# Refining a nanobody against PaaD

The target is the phenylacetic acid degradation protein PaaD.

Target sequence: MTEATTQVPDDVRPNRAMMERDRASASMGLIVERDDPGHAVVSMRVRDDMTNGFHITHGGFVFALADTAFAIACNEDDRVTVAAGADISFLKSTVSGQTLTATAVRRSRVGRSGIYDVTVVDEQGDAVAEFRGRSRTTSQTF

Starting nanobody, numbered sequentially rather than by an antibody scheme: QVQLQESGGGLVQPGGSLRLSCAASGTDDVPVKLGWYRQAPGKERELVASITFRGITNYAESVEGRFTISRDNVKNTLYLQMNSLKPEDTAMYYCRDVLEQSWGQGTQVTVSS

Every structure and binding outcome here comes from computation, not measurement.

## Trial 1: K33L

Against the target, K33L makes for a better predicted binder. In CDR1, the lysine hydrogen-bonds to target T101 and the T99 backbone and rests against E123, whereas leucine only grazes target T101, V121 and D122. The contacts alone do not explain the gain, though leucine may avoid the cost of partly burying a charge. This design becomes the baseline for the next mutation.

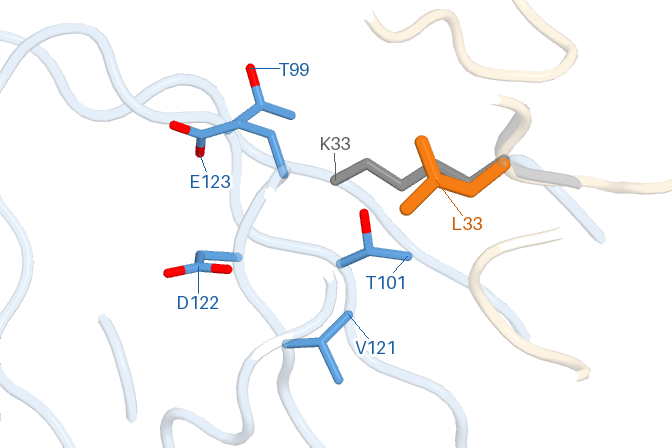
K33L with target T99, T101 and E123, showing the old side chain in gray, the new one in orange and target residues in blue. Here and below, any dashes link polar atoms that lie close in one sampled model; only those that persist from model to model count as bonds in the text.

## Trial 2: R54S

The predicted affinity with R54S roughly equals that of the baseline. This CDR2 arginine lies against target I31 and E33 and hydrogen-bonds to the target's V32 backbone. Serine gives up those contacts, but keeps the backbone hydrogen bond to E33 and adds one from its hydroxyl. The trade appears even, and the baseline stays.

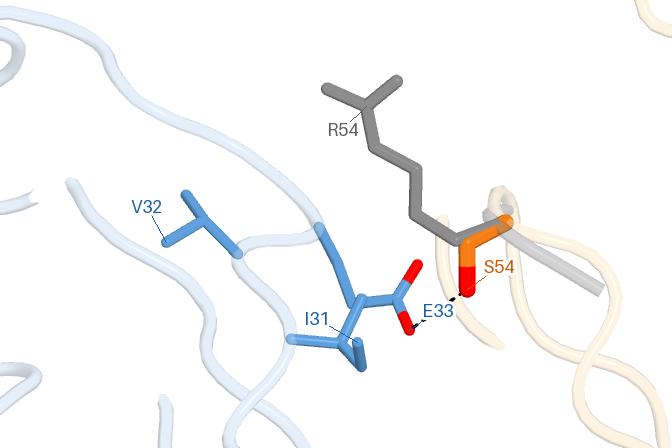
R54S with target I31, V32 and E33.

## Trial 3: D29R, F53R and R54S

The thing to know about D29R, F53R and R54S together is that they strengthen the modelled interaction. Binder D29 forms a salt bridge with target R34; R29 pairs with target D36 instead, while lying against R34 despite their like charges. Binder R53 gains a salt bridge to target D11 and hydrogen-bonds to the E33 backbone. S54 behaves as before, and binder T52 stops packing against E33.

Since R54S alone changes little, the new arginines plausibly help by complementing an acidic surface, but neither is tested alone. All three mutations enter the baseline.

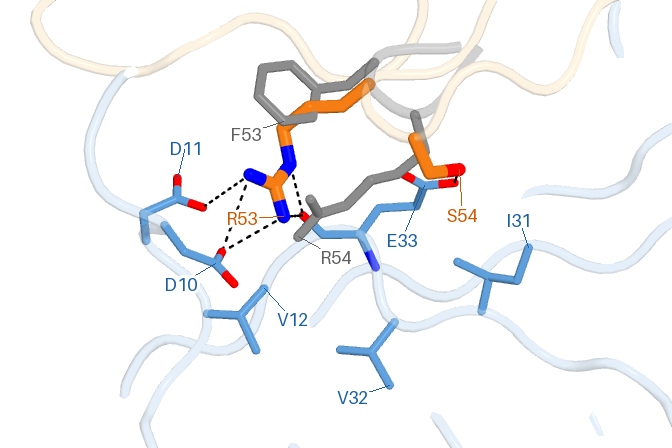
R54S and F53R with target D11, I31, V32 and E33.

## Trial 4: L33W, N58S and L99V

L33W, N58S and L99V make for a far worse predicted binder. In the baseline, binder N58 hydrogen-bonds to target T99 and the G97 backbone, binder L99 rests on target T101, and binder L33 sits lightly nearby. The variant cannot be placed reliably, so its contacts are unknown. Crowding by tryptophan or lost contacts from the shorter residues could be responsible. The baseline stands.

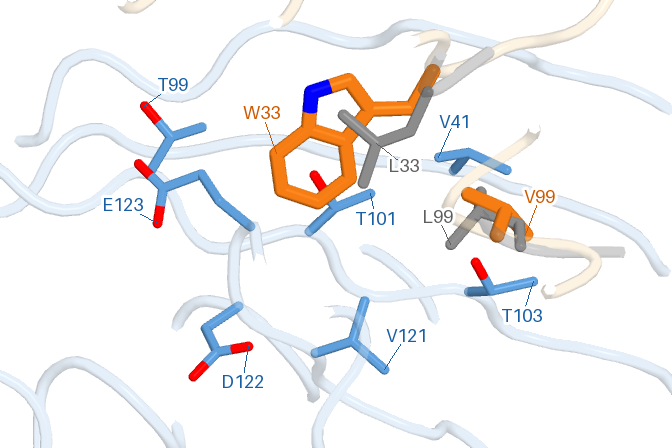
L33W and L99V with target T99, T101, V121 and E123.

## Trial 5: V30P and L99I

The computed affinity with V30P and L99I trails that of the baseline. Binder V30 makes a backbone hydrogen bond to target R34, while proline, which restricts the backbone and lacks an amide hydrogen, holds no lasting contact. In CDR3, I99 only brushes target T101, T103 and V121, where leucine sat against T101. Either loss could matter, and neither mutation is kept.

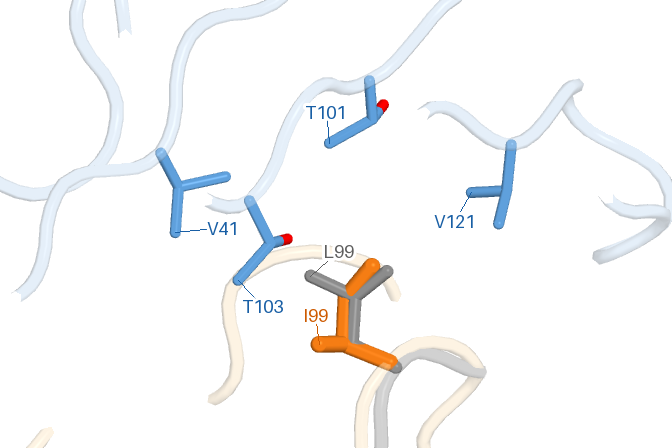
L99I with target V41, T101, T103 and V121.

## Trial 6: V32P and I56L

V32P and I56L leave the predicted interaction essentially alone. Binder P32 keeps valine's contact with target V41 but loses E33 and R34. Binder L56 covers target I31 and T99 just as isoleucine does. Elsewhere, binder N58 gains a hydrogen bond to target R45, and binder R53 and L99 settle against target E33 and V41, respectively. Gains may offset losses, and the baseline is unchanged.

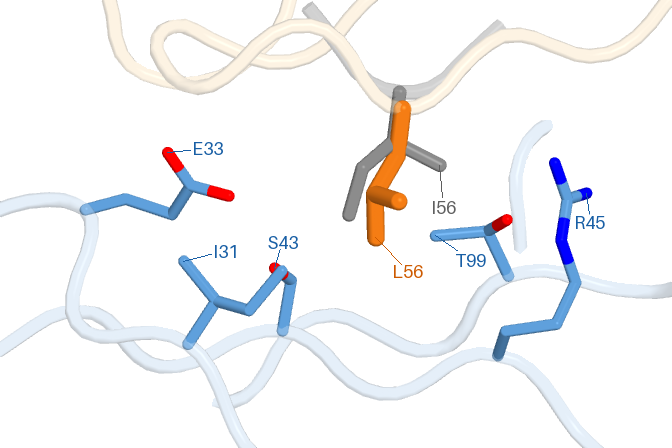
I56L with target I31, R45 and T99.

## Trial 7: R29H and S50N

Against PaaD, R29H and S50N make for a much poorer binder in the prediction. H29 still touches target R34, but this shorter, mostly neutral residue loses the salt bridge to D36. Binder N50 hydrogen-bonds to the backbone of target E123, which serine hardly reaches. Meanwhile, binder I56 loses target T99, and binder N58 loses the target's G97 backbone. The new bond may come at the price of shifting CDR2, though the mutations' effects cannot be separated. Both are dropped.

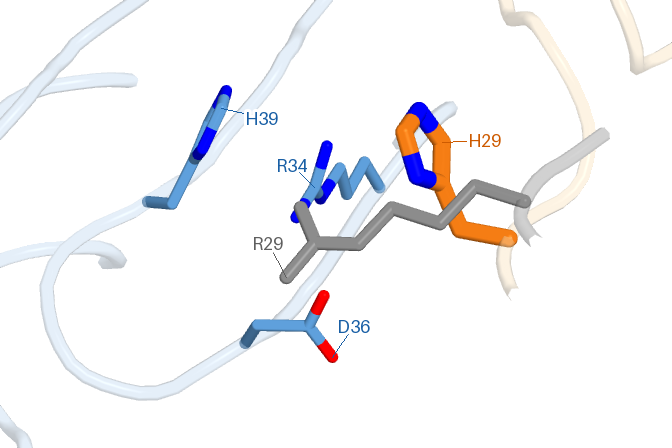
R29H with target R34, D36 and H39.

## Trial 8: D28T

The expected affinity with D28T about matches that of the baseline. Neither aspartate nor threonine at this CDR1 position keeps a stable contact with the target, which probably explains why removing the charge matters little. The baseline retains D28.

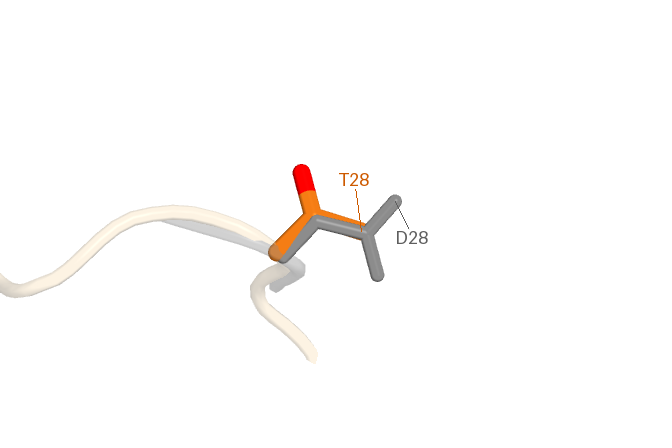
D28T, with no target residue close enough to draw.

## Trial 9: L33N, S50Q and N58L

Together, L33N, S50Q and N58L greatly weaken the modelled interaction. Binder L33 and S50 touch the target only lightly in the baseline, whereas N58 makes side-chain hydrogen bonds that leucine cannot. Losing these is a plausible cause, but no dependable arrangement of the complex emerges to check it. None of the mutations is kept.

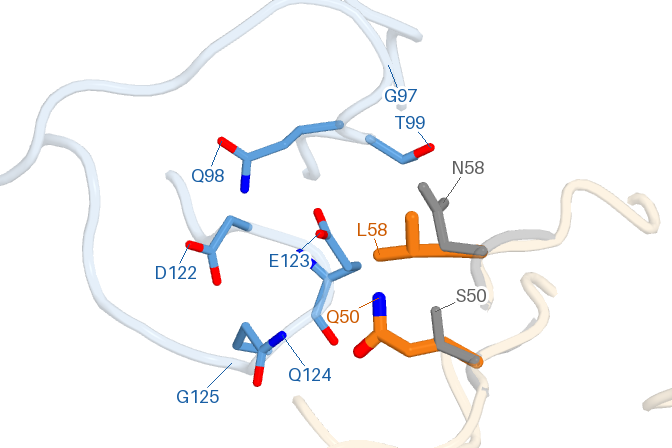
N58L and S50Q, laid onto the baseline's pose, with target G97, T99 and E123.

## Trial 10: N58K

N58K makes for a far worse predicted binder. Lysine forms a salt bridge with target E123 but gives up asparagine's hydrogen bonds to target G97 and T99. Framework contacts change too: binder L47 loses target E123 and Q124, and binder Y37 switches its hydrogen bond from the Q124 backbone to that of E123.

This single mutation isolates position 58 and suggests that a short, well-placed amide is worth more here than a complementary charge. N58 stays.

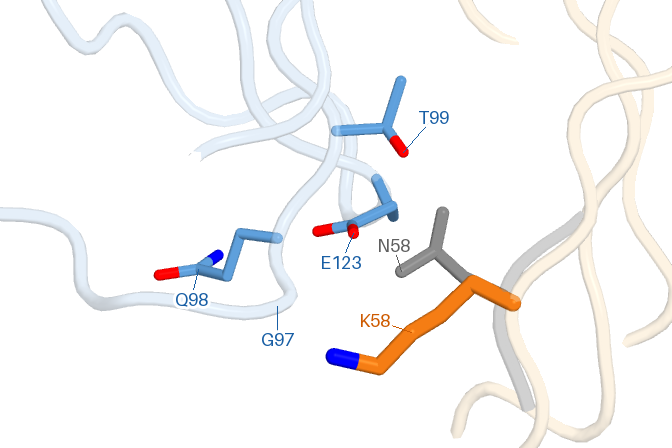
N58K with target G97, Q98, T99 and E123.

## Trial 11: I56L and T57I

The predicted affinity conferred by I56L and T57I exceeds that of the baseline. Binder L56 preserves the packing against target I31 and T99. T57 only skims target R45 in the baseline, while I57 restores a backbone hydrogen bond to it seen in the starting design. Binder N58 also gains a hydrogen bond to R45.

Because I57 bonds through its backbone, any benefit from its side chain is probably indirect. The N58 bond also accompanies I56L in trial 6, but neither mutation is tested alone. Both join the baseline.

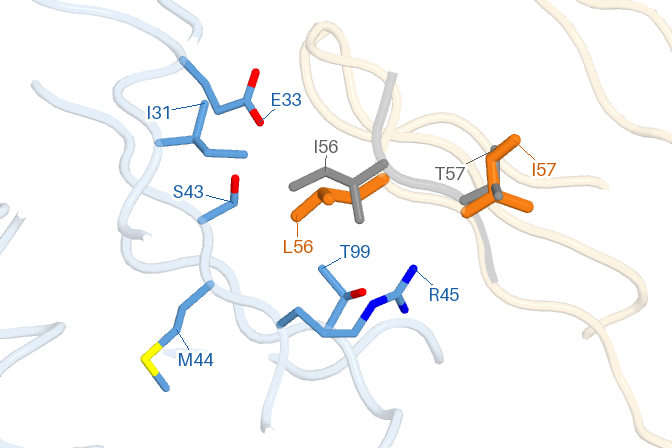
I56L and T57I with target I31, R45 and T99.

## Trial 12: R29K and R53K

The thing to know about R29K and R53K is that they leave the computed interaction much as it is. Binder K29 keeps the packing against target R34 and the salt bridge to D36. Binder K53 hydrogen-bonds to the target's E33 backbone like R53, whose earlier bridge to D11 is absent from this baseline. Either long, positive side chain seems to serve, and the arginines stay.

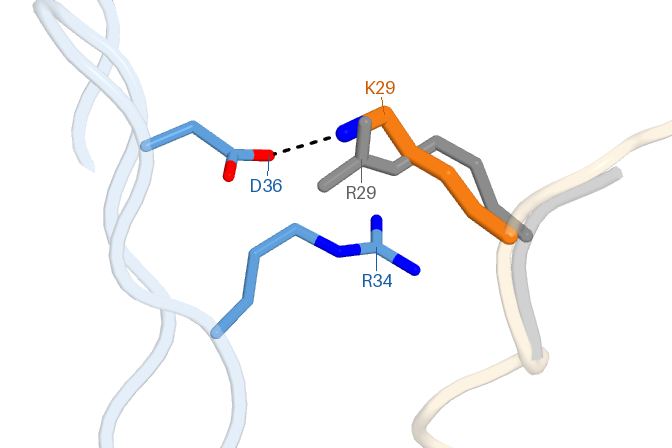
R29K with target R34 and D36.

## Trial 13: V32W and L56T

V32W and L56T are predicted to make a much worse binder. In the baseline, binder V32 nestles against target E33, R34 and V41, and binder L56 covers target I31 and T99. The variant has no trustworthy placement on the target. Tryptophan may be too large for its site, or threonine too small and polar to replace leucine. Neither is adopted.

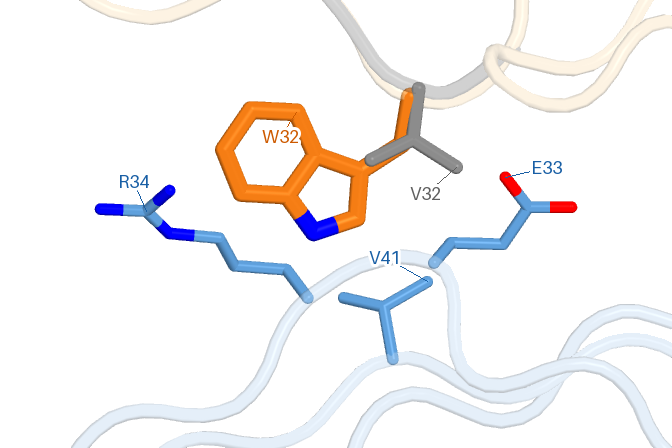
V32W with target E33, R34 and V41.

## Trial 14: R29Q, N58D and L99F

The modelled affinity with R29Q, N58D and L99F falls far below that of the baseline. Binder Q29 hydrogen-bonds to target R34 but loses the D36 salt bridge. Binder D58 forms a salt bridge with target R45 and keeps the T99 bond, yet loses the G97 backbone and brings negative charge close to target E123. Binder F99 extends its packing from target T101 to T103 and V121. The lost bonds and repulsion may outweigh the new contacts, and the baseline holds.

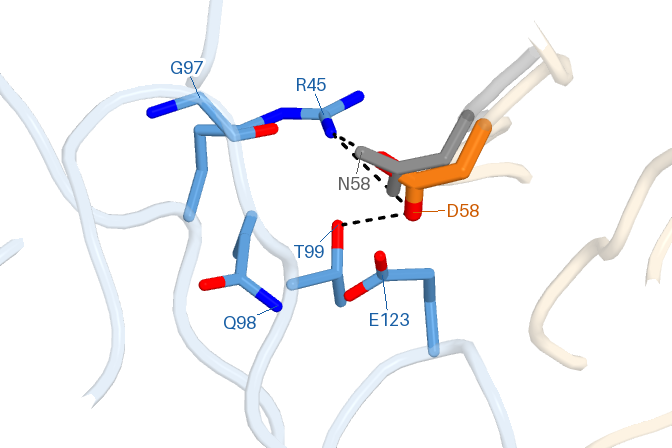
N58D with target R45, G97, T99 and E123.

## Trial 15: S54P

S54P sharply weakens the predicted interaction. Binder S54 holds target E33 through both its backbone and its hydroxyl, and proline can donate neither hydrogen bond. No reliable bound structure emerges, but since arginine and serine perform alike here, the lost backbone bond or a distorted loop is a likelier cause than the missing hydroxyl. S54 stays.

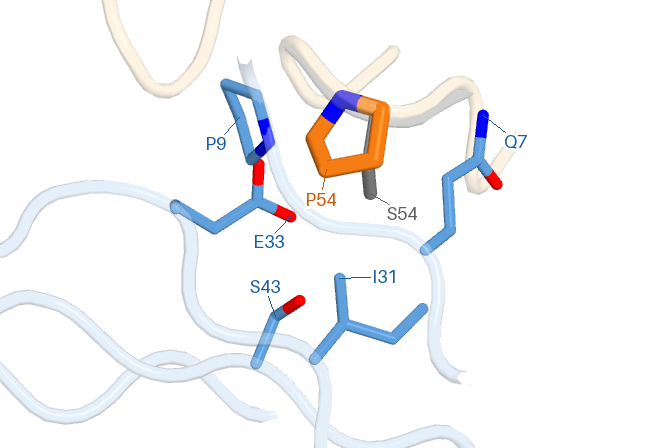
S54P, laid onto the baseline's pose, with target I31, E33 and S43.

## What PaaD wants from a binder

The best design is that of trial 11, carrying D29R, K33L, F53R, R54S, I56L and T57I. Its interface is confidently modelled, and it is predicted to bind far better than the starting nanobody.

Final sequence: QVQLQESGGGLVQPGGSLRLSCAASGTDRVPVLLGWYRQAPGKERELVASITRSGLINYAESVEGRFTISRDNVKNTLYLQMNSLKPEDTAMYYCRDVLEQSWGQGTQVTVSS

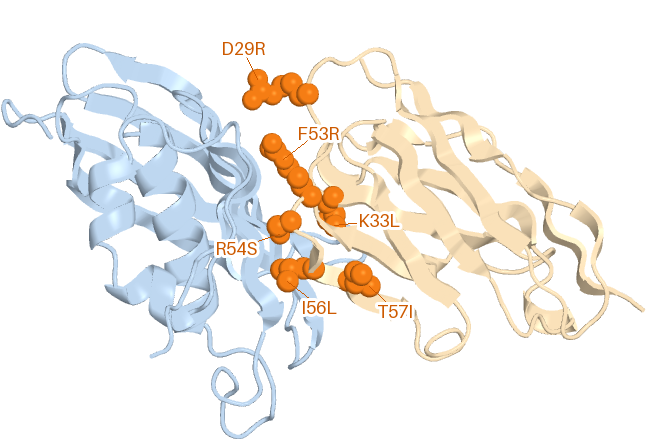
The final complex, with the target in pale blue, the binder in pale orange and side chains that differ from the start as orange spheres.

In CDR2, the predictions favor asparagine at binder position 58, where it meets target R45, G97, T99 and E123. Beside it they favor the hydrophobic pair L56 and I57, with L56 covering target I31 and T99. Binder positions 52 to 54 hydrogen-bond to target E33, with arginine or lysine accepted at 53 and serine or arginine at 54.

In CDR1, they favor a long, positive side chain at 29 to reach target D36, a compact residue at 32, and leucine over lysine at 33. Binder L99 rests on target T101, while binder Y37, L47 and R96, never mutated here, engage the target loop around Q124.

The predictions argue against proline at 54 and against replacing N58, since every variant lacking it fares far worse. Tryptophan at 32 or 33, proline at 30, larger residues at 50 and substitutes for L99 also look risky, although each is seen only alongside other mutations.